User: The target is the response regulator receiver protein from Methylocaldum.

Target sequence: MCRILIVDDNASFRRSLKAFLSSEFARFGIAEAENGEAAMRIIDRSRPELIFMDIKLPDENGLALTRKIKEVYSPAVIILTSYDAIEYREAASACGADYFLSKDAASGAEISKLVQSCLTDSGS

Starting nanobody, numbered sequentially like the target: QVQLVESGGGLVQAGGSLRLSCAVSGRTRRIYFMGWFRQAPGKEREFVAGIDVILGTTYVADSAKGRFTISRDNAKNSVYLQMDSLKPEDTALYYCAALNHGFDGLYSREEYYYYWGQGTQVTVSS

Structure prediction before any mutation:
């Protein structure tokens, strides 16, 4: 079962992030979506526990999508985006996102720590 | 669902030290940031220090830089504020608070904190 969903229209970034997470967390199923429609199909099927969400998607705003998802169930949503202005962070908070990371600033180690925190049922 | 309990306040002479503790209980899975705020009589509540409990990044207000250190003990679900070189102007009611999101740039804004302790009094005498 898919536990992690990556929603981003940039195939190179999406593939790179999936490869990194697969190497760090071999037991977790990781799905990809290139737009909001694809994301919702995967969500309907598997209800991933952790979603990486870009703000700019070709068919809709990722923050609006986050609000929609949170109305259905309560996954951890990490906004991961190139848009780093305070206004985007305020909007992410308002839509119910759990964490905000800049693509330019986030390290692999930071992403790994967030995944461990968000997905561990045995962690405290 | 999350409970915060402060301890370690008290009376101390200027130049002295205190260590405040904040014990965190309940459903802590979605707590991403912990902060300390303080309120002196007749003043607005202000941010003192905070810690991203996932990444370990710490933040200290300019008034406390070099004197206060924040840390977390994950095993005890506790956050600590080590206060050294205390001054009379540090006298205040100190509150522990928790954010349910990790948004850099918002950590000093008290309106984003959902969970608050009752506060512990720190009094620094001349």
């Amino acid at each position: 079962m898919c536990r992690i969903l990556i929603v981003d229209d940039n195939a190179s970034f999406r593939r790179s992030l999936k490869a990194f997470l697969s190497s760090e967390f071999a037991r977790f199923g990781i799905a990809e979506a290139e737009n909001g429609e694809a994301a919702m199909r995967i969500i309907d099927r598997s209800r991933p526990e952790l979603i990486f969400m870009d703000i700019k998607l070709p068919d809709e705003n990722g923050l609006a999508l986050t609000r929609k998802i949170k109305e259905v169930y309560s996954p951890a949503v990490i906004i991961l985006t190139s848009y780093d202005a305070i206004e985007y962070r305020e909007a992410a908070s308002a839509c119910g996102a759990d964490y905000f990371l800049s693509k330019d600033a986030a390290s692999g180690a930071e992403i790994s720590k967030l995944v461990q925190s968000c997905l561990t049922d045995s962690g405290s | 669902q999350v409970q915060l309990v402060e301890s370690g306040g008290g009376l101390v002479q200027a130049g002295g030290s205190l260590r405040l503790s904040c014990a965190v209980s309940g459903r802590t899975r979605r707590i991403y940031f912990m902060g300390w705020f303080r309120q002196a009589p007749g003043k607005e509540r202000e941010f003192v220090a905070g810690i991203d409990v996932i990444l370990g990044t710490t933040y200290v207000a300019d008034s406390a830089k070099g004197r206060f250190t924040i840390s977390r003990d994950n095993a005890k679900n506790s956050v600590y504020l080590q206060m050294d070189s205390l001054k009379p102007e540090d006298t205040a009611l100190y509150y522990c608070a928790a954010l349910n999101h990790g948004f850099d740039g918002l950590y000093s804004r008290e309106e984003y904190y959902y969970y608050w302790g009752q506060g512990t009094q720190v009094t620094v005498s001349s």

Reply: Every structure and binding outcome discussed here is a computational prediction, not a measurement.

User: What does R29W do in the binder's CDR1?

Reply: It is predicted to impair binding. Arg29 hydrogen-bonds to the backbone of the target's Cys118, and a rigid indole may be unable to reach the same spot. The variant has no reliable pose to confirm this.

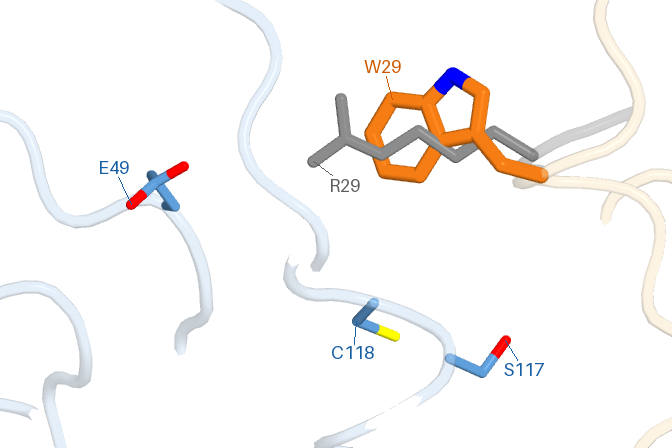
R29W near the target's Glu49, Ser117 and Cys118, with the old side chain gray, the new one orange and target residues blue. Each close-up shows one of several predicted models, with close polar atoms joined by dashes; a bond that most other predictions lack is treated as absent in the text.

User: What about L55F in CDR2?

Reply: The modelled interface deteriorates. Leu55 lies against the target's helical residues Glu110 and Lys113. The variant's placement is uncertain, but a broad ring may fit there less easily than leucine.

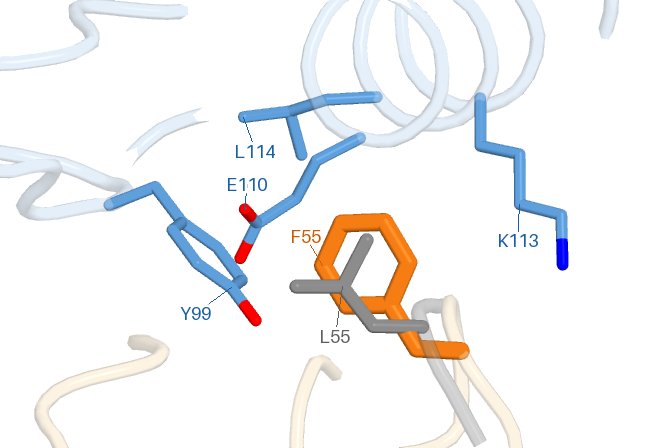
L55F with the target's Tyr99, Glu110, Lys113 and Leu114.

User: And Y32S in CDR1?

Reply: This is predicted to be strongly deleterious. Tyr32 rests on the target's Asp98 and Tyr99, and serine is probably too small to cover that surface. No dependable complex emerges.

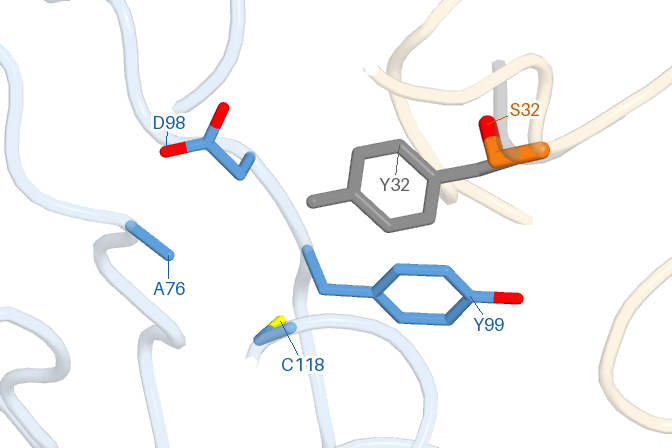
Y32S beside the target's Asp98, Tyr99 and Cys118.

User: How does R29Y+L106V fare?

Reply: The modelled interaction gets weaker. The variant replaces both the arginine that bonds to the target's Cys118 backbone and the CDR3 leucine that touches the target's Ile86 and Arg89. Its pose is unclear, and either mutation could be responsible.

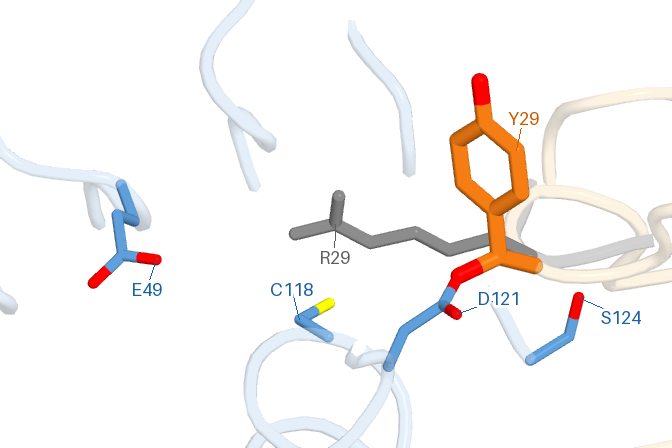
R29Y near the target's Glu49, Cys118 and Asp121.

User: What happens with L55Q?

Reply: It is predicted to be neutral, so the starting sequence remains the working design. Gln55 keeps leucine's packing on the target's Glu110 and Lys113 and adds a hydrogen bond to the Glu110 backbone. The binder's Tyr32 also gains one to the target's Asp98. Position 55 seems to tolerate an uncharged polar group, though the added bonds bring no net gain.

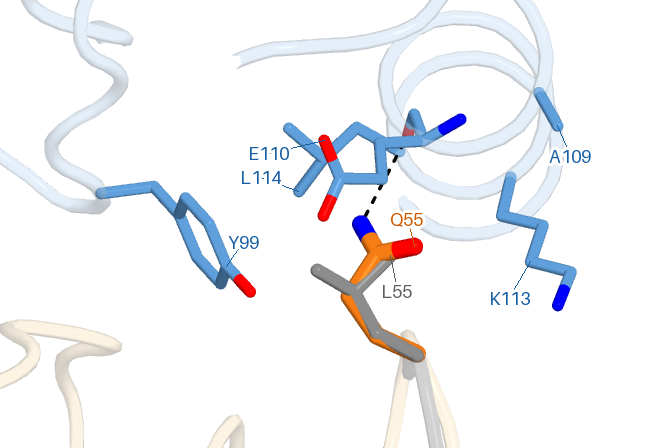
L55Q with the target's Glu110, Lys113 and Leu114.

User: What is the result of I54D+F103S?

Reply: The modelled interface deteriorates sharply, and the binder finds no convincing position. Ile54 in CDR2 packs against the target's Lys113 and Leu114, while Phe103 in CDR3 covers its Ala92, Ser93, Ala97, Tyr99 and Phe100. Putting small polar groups at both sites probably sacrifices hydrophobic burial, but their shares cannot be separated.

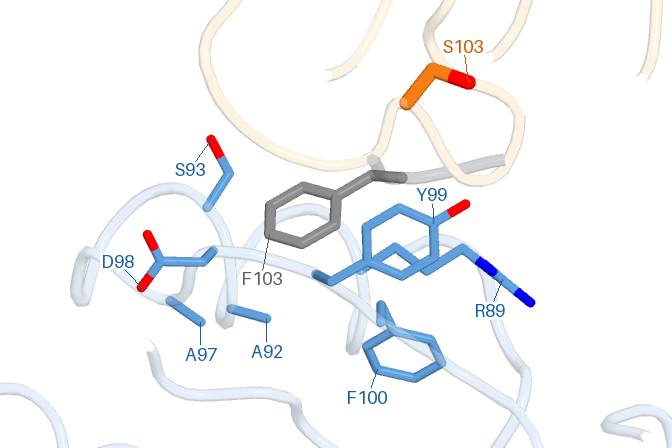
F103S, with the variant laid onto the earlier design's pose, near the target's Ala92, Ser93, Tyr99 and Phe100.

User: And R30K+D52L?

Reply: The pair is predicted to impair binding severely. Arg30 in CDR1 forms a salt bridge with the target's Asp98, bonds to its Ser74 backbone and packs on Ala76, despite the like charge of Lys70 nearby. Asp52 in CDR2 hydrogen-bonds to the target's Tyr99. Lysine lacks arginine's broad bonding head and leucine's side chain cannot hydrogen-bond, so either could matter. There is no trustworthy pose to inspect.

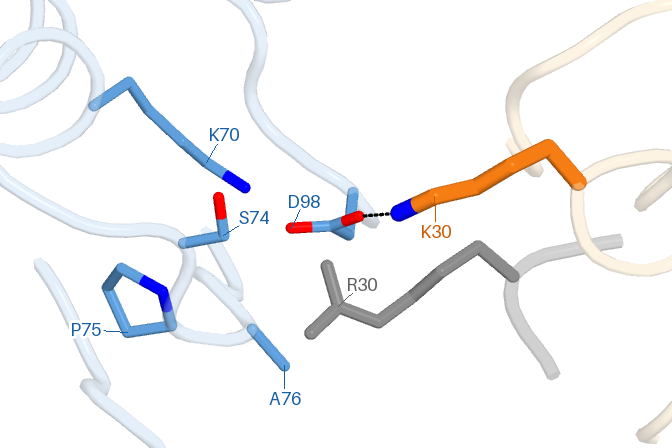
R30K among the target's Lys70, Ser74, Ala76 and Asp98.

User: What does G105V do in CDR3?

Reply: It is predicted to be deleterious. Gly105 only grazes the target's Ile86, so lost contact explains little. The variant's pose is uncertain, but the loop may need glycine's flexibility or small size.

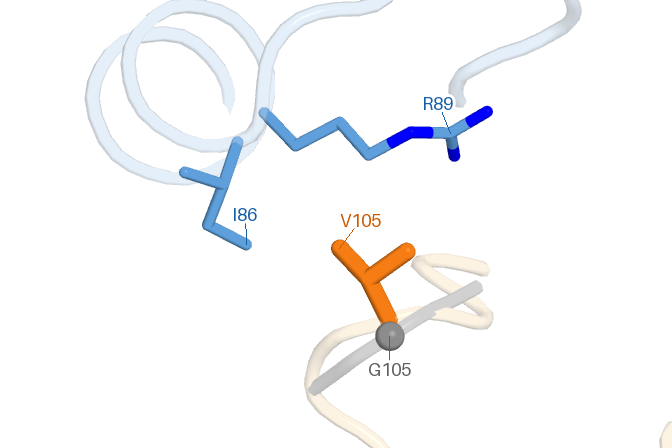
G105V near the target's Ile86 and Arg89.

User: How about G102Y in the same loop?

Reply: The modelled interaction weakens. The backbone of Gly102 hydrogen-bonds to the backbone of the target's Asp98 and Phe100, at the edge of a strand. Such a close approach may leave no room for a ring, although the variant cannot be placed reliably.

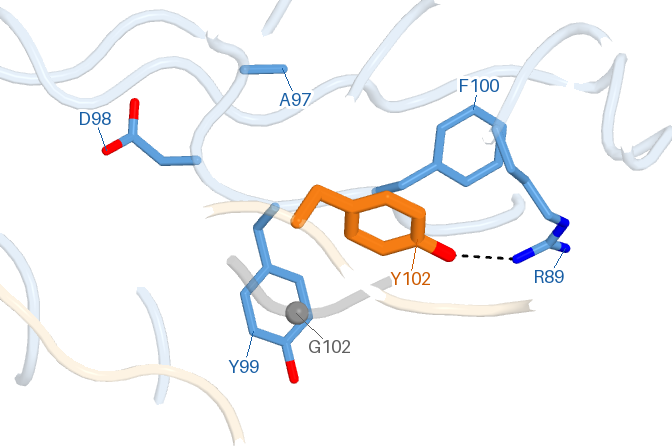
G102Y alongside the target's Asp98, Tyr99 and Phe100.

User: What comes of I54V?

Reply: It is predicted to improve binding, and it enters the working design. Val54 retains isoleucine's contacts with the target's Lys113 and Leu114 and also meets Ser117. A shorter side chain that is still hydrophobic may let CDR2 settle closer to this helix.

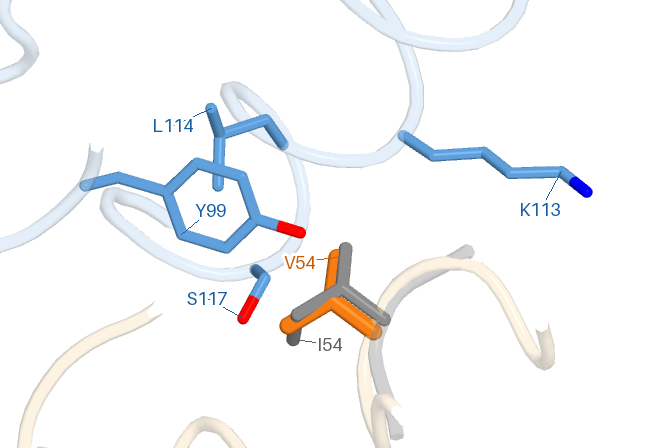
I54V against the target's Lys113, Leu114 and Ser117.

User: What is the effect of Y32R?

Reply: The modelled interface becomes much worse. In the working design, Tyr32 packs on the target's Asp98 and Tyr99 and hydrogen-bonds to Asp98. Arginine could in principle pair with that aspartate, but no well-defined complex results, which suggests that the ring matters more than an opposite charge.

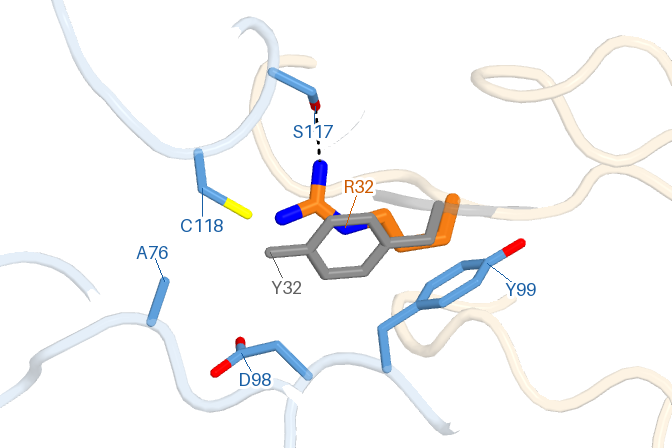
Y32R near the target's Asp98, Tyr99 and Cys118.

User: And N100R+F103I in CDR3?

Reply: The modelled interaction gets much stronger, and both mutations are carried forward. Arg100, like the asparagine before it, only brushes the target's Asp98. Ile103 keeps phenylalanine's contacts with the target's Ala92, Ser93, Tyr99 and Phe100, trading Ala97 for Arg89. Meanwhile the binder's Leu106 leaves the target's Ile86 and Arg89. Isoleucine may fit the hydrophobic patch better, or arginine may help through longer-range attraction, but neither is tested alone.

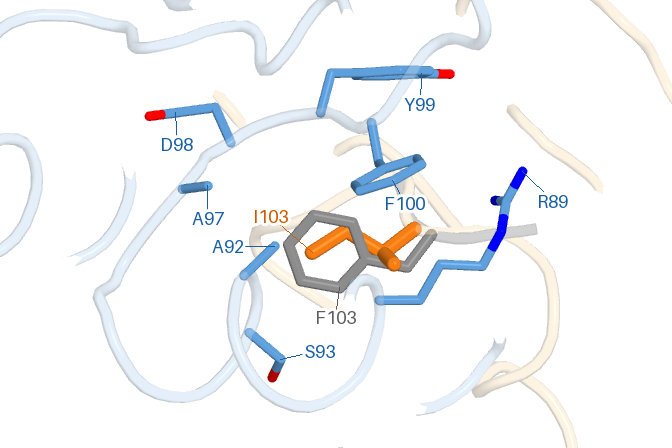
F103I among the target's Arg89, Ala92, Ser93, Tyr99 and Phe100.

User: How does D52Y+R109K turn out?

Reply: It is predicted to be highly deleterious. Asp52 bonds to the target's Tyr99, and Arg109 in CDR3 makes a salt bridge with its Glu90. Tyrosine may crowd the first site, and lysine may serve the second less well. With both changed and the pose unresolved, the cause stays open.

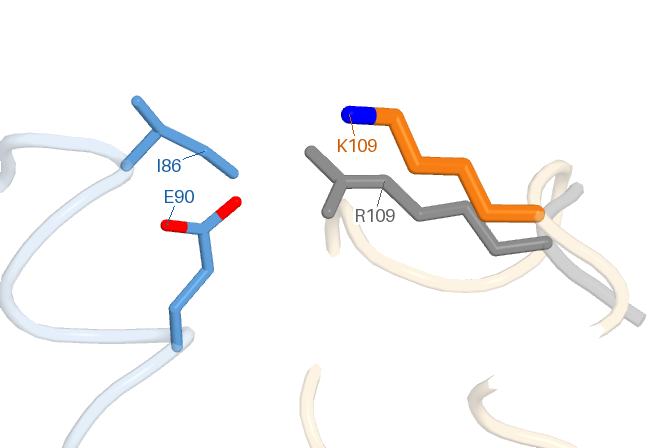
R109K near the target's Ile86 and Glu90.

User: What does Y32R do now that the working design includes Arg100 and Ile103?

Reply: Again it is predicted to impair binding greatly. Tyr32 bonds to the target's Asp98 and packs on Asp98, Tyr99 and Cys118, whereas Arg32 touches only Tyr99. The binder's Arg30 also loses its contacts with the target's Ser74 and Ala76 and moves away from Lys70. The ring may therefore help seat the neighboring part of CDR1.

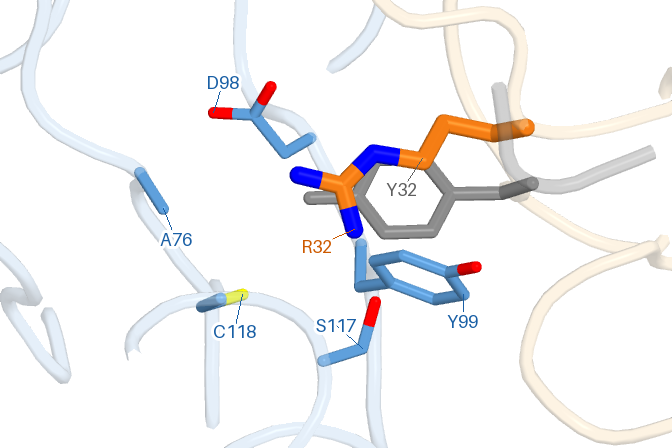
Y32R with the target's Ala76, Asp98, Tyr99 and Cys118.

User: What about L55K?

Reply: The modelled interface deteriorates markedly. Leu55 now packs on the target's Tyr99, Glu110, Lys113 and Leu114. Lys55 forms a salt bridge with Glu110 but touches none of the others. Since glutamine is tolerated earlier, the trouble may be a positive charge near the target's Lys113, together with the lost packing.

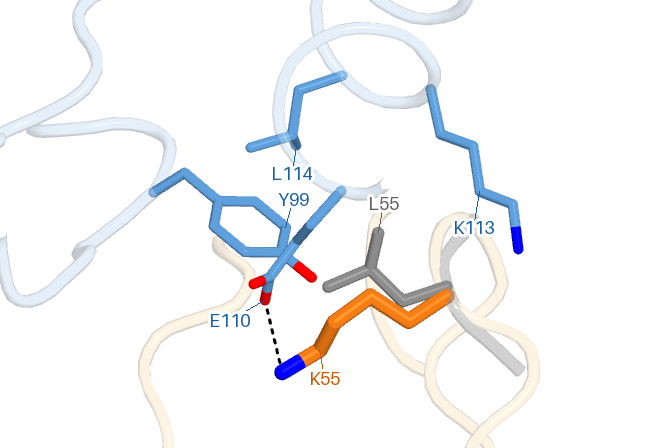
L55K beside the target's Tyr99, Glu110, Lys113 and Leu114.

User: And H101Q in CDR3?

Reply: This is predicted to be beneficial, and it joins the working design. His101 simply rests on the target's Asp98. Gln101 instead packs on the target's Ser93 and hydrogen-bonds to its side chain and to the backbone of Ser93 and Ala97. A flexible amide can both donate and accept hydrogen bonds, which likely suits the spot where this helix gives way to a loop. The gain comes despite the binder's Ile103 losing contact with the target's Tyr99.

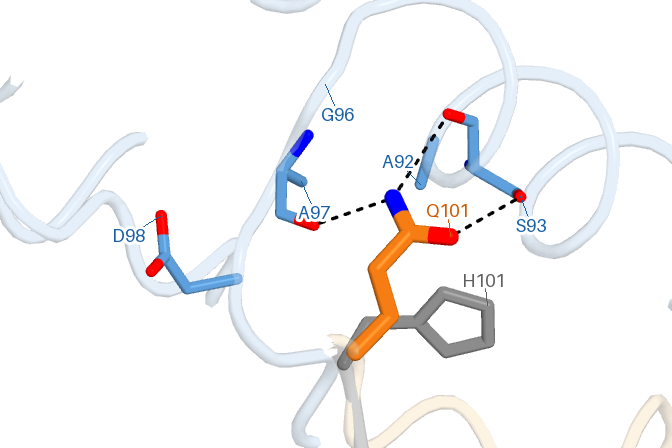
H101Q with the target's Ser93, Ala97 and Asp98.

User: What does G105F do?

Reply: The modelled interaction gets much weaker. Where glycine hardly reaches the target's Ile86, Phe105 packs on Ile86, Arg89 and Glu90. The binder's Asp104 swaps its backbone hydrogen bond to the target's Arg89 for a salt bridge, its Ile103 regains the target's Tyr99, and its Arg29 meets the target's Thr120. However, the target's Glu90 loses both the packing from the binder's Leu106 and the salt bridge from Arg109. As with valine, added bulk seems to disturb the loop, here by more than the new contacts repay.

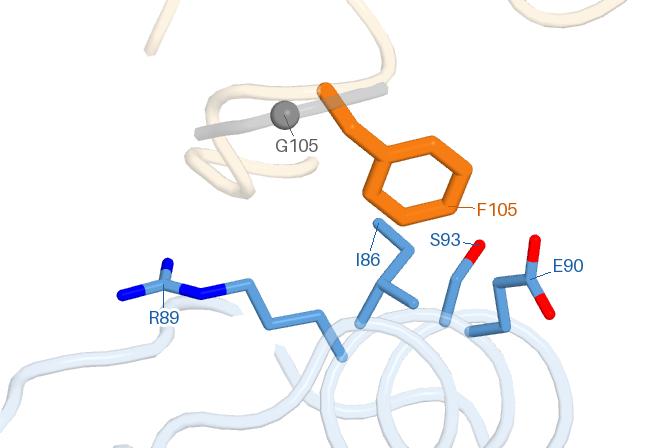
G105F against the target's Ile86, Arg89 and Glu90.

User: And Y32F?

Reply: The modelled interface is essentially unchanged, and the working design keeps tyrosine. Phe32 gives up the hydrogen bond to the target's Asp98 but still packs on Asp98, Tyr99 and Cys118, and adds Leu114. Set beside serine and arginine, this suggests that the aromatic ring is what counts and the hydroxyl is dispensable.

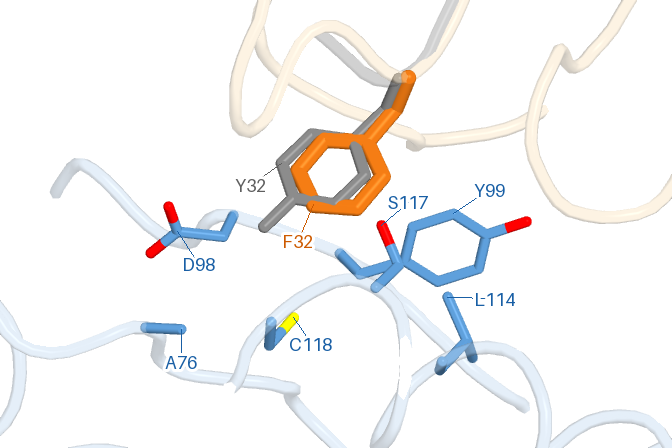
Y32F among the target's Asp98, Tyr99, Leu114 and Cys118.

User: Which design is best overall?

Reply: The one carrying I54V+N100R+H101Q+F103I. It is predicted to bind far better than the start, with a confidently modelled interface.

Final sequence: QVQLVESGGGLVQAGGSLRLSCAVSGRTRRIYFMGWFRQAPGKEREFVAGIDVVLGTTYVADSAKGRFTISRDNAKNSVYLQMDSLKPEDTALYYCAALRQGIDGLYSREEYYYYWGQGTQVTVSS

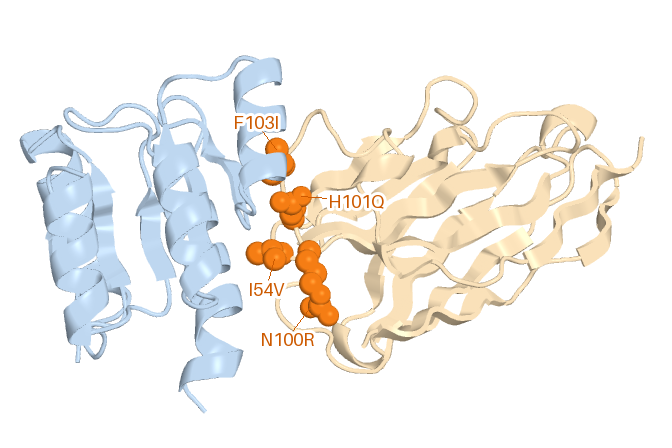
The whole final complex, with the target pale blue, the binder pale orange and the side chains that differ from the start as orange spheres.

User: What does this target want from a binder?

Reply: The predictions favor a binder centered on the target's Asp98, Tyr99 and Phe100, with an aromatic ring at binder position 32 and glycine at 102 for backbone pairing. Beside these, they favor glutamine at 101 to bond with the target's Ser93 and Ala97, and a hydrophobic side chain at 103, where isoleucine does well in combination with Arg100. Against the target's helix from Glu110 to Ser117, they favor compact valine at 54 and leucine or glutamine at 55.

The binder's Arg30, Asp52 and Arg109 make polar links to the target's Asp98, Tyr99 and Glu90, respectively, and seem worth keeping, though they are only changed in pairs. The predictions disfavor serine or arginine at 32, phenylalanine or lysine at 55, tryptophan at 29, and bulk in place of the glycines at 102 and 105. A new salt bridge or extra packing does not improve predicted binding in the variants where it displaces established contacts.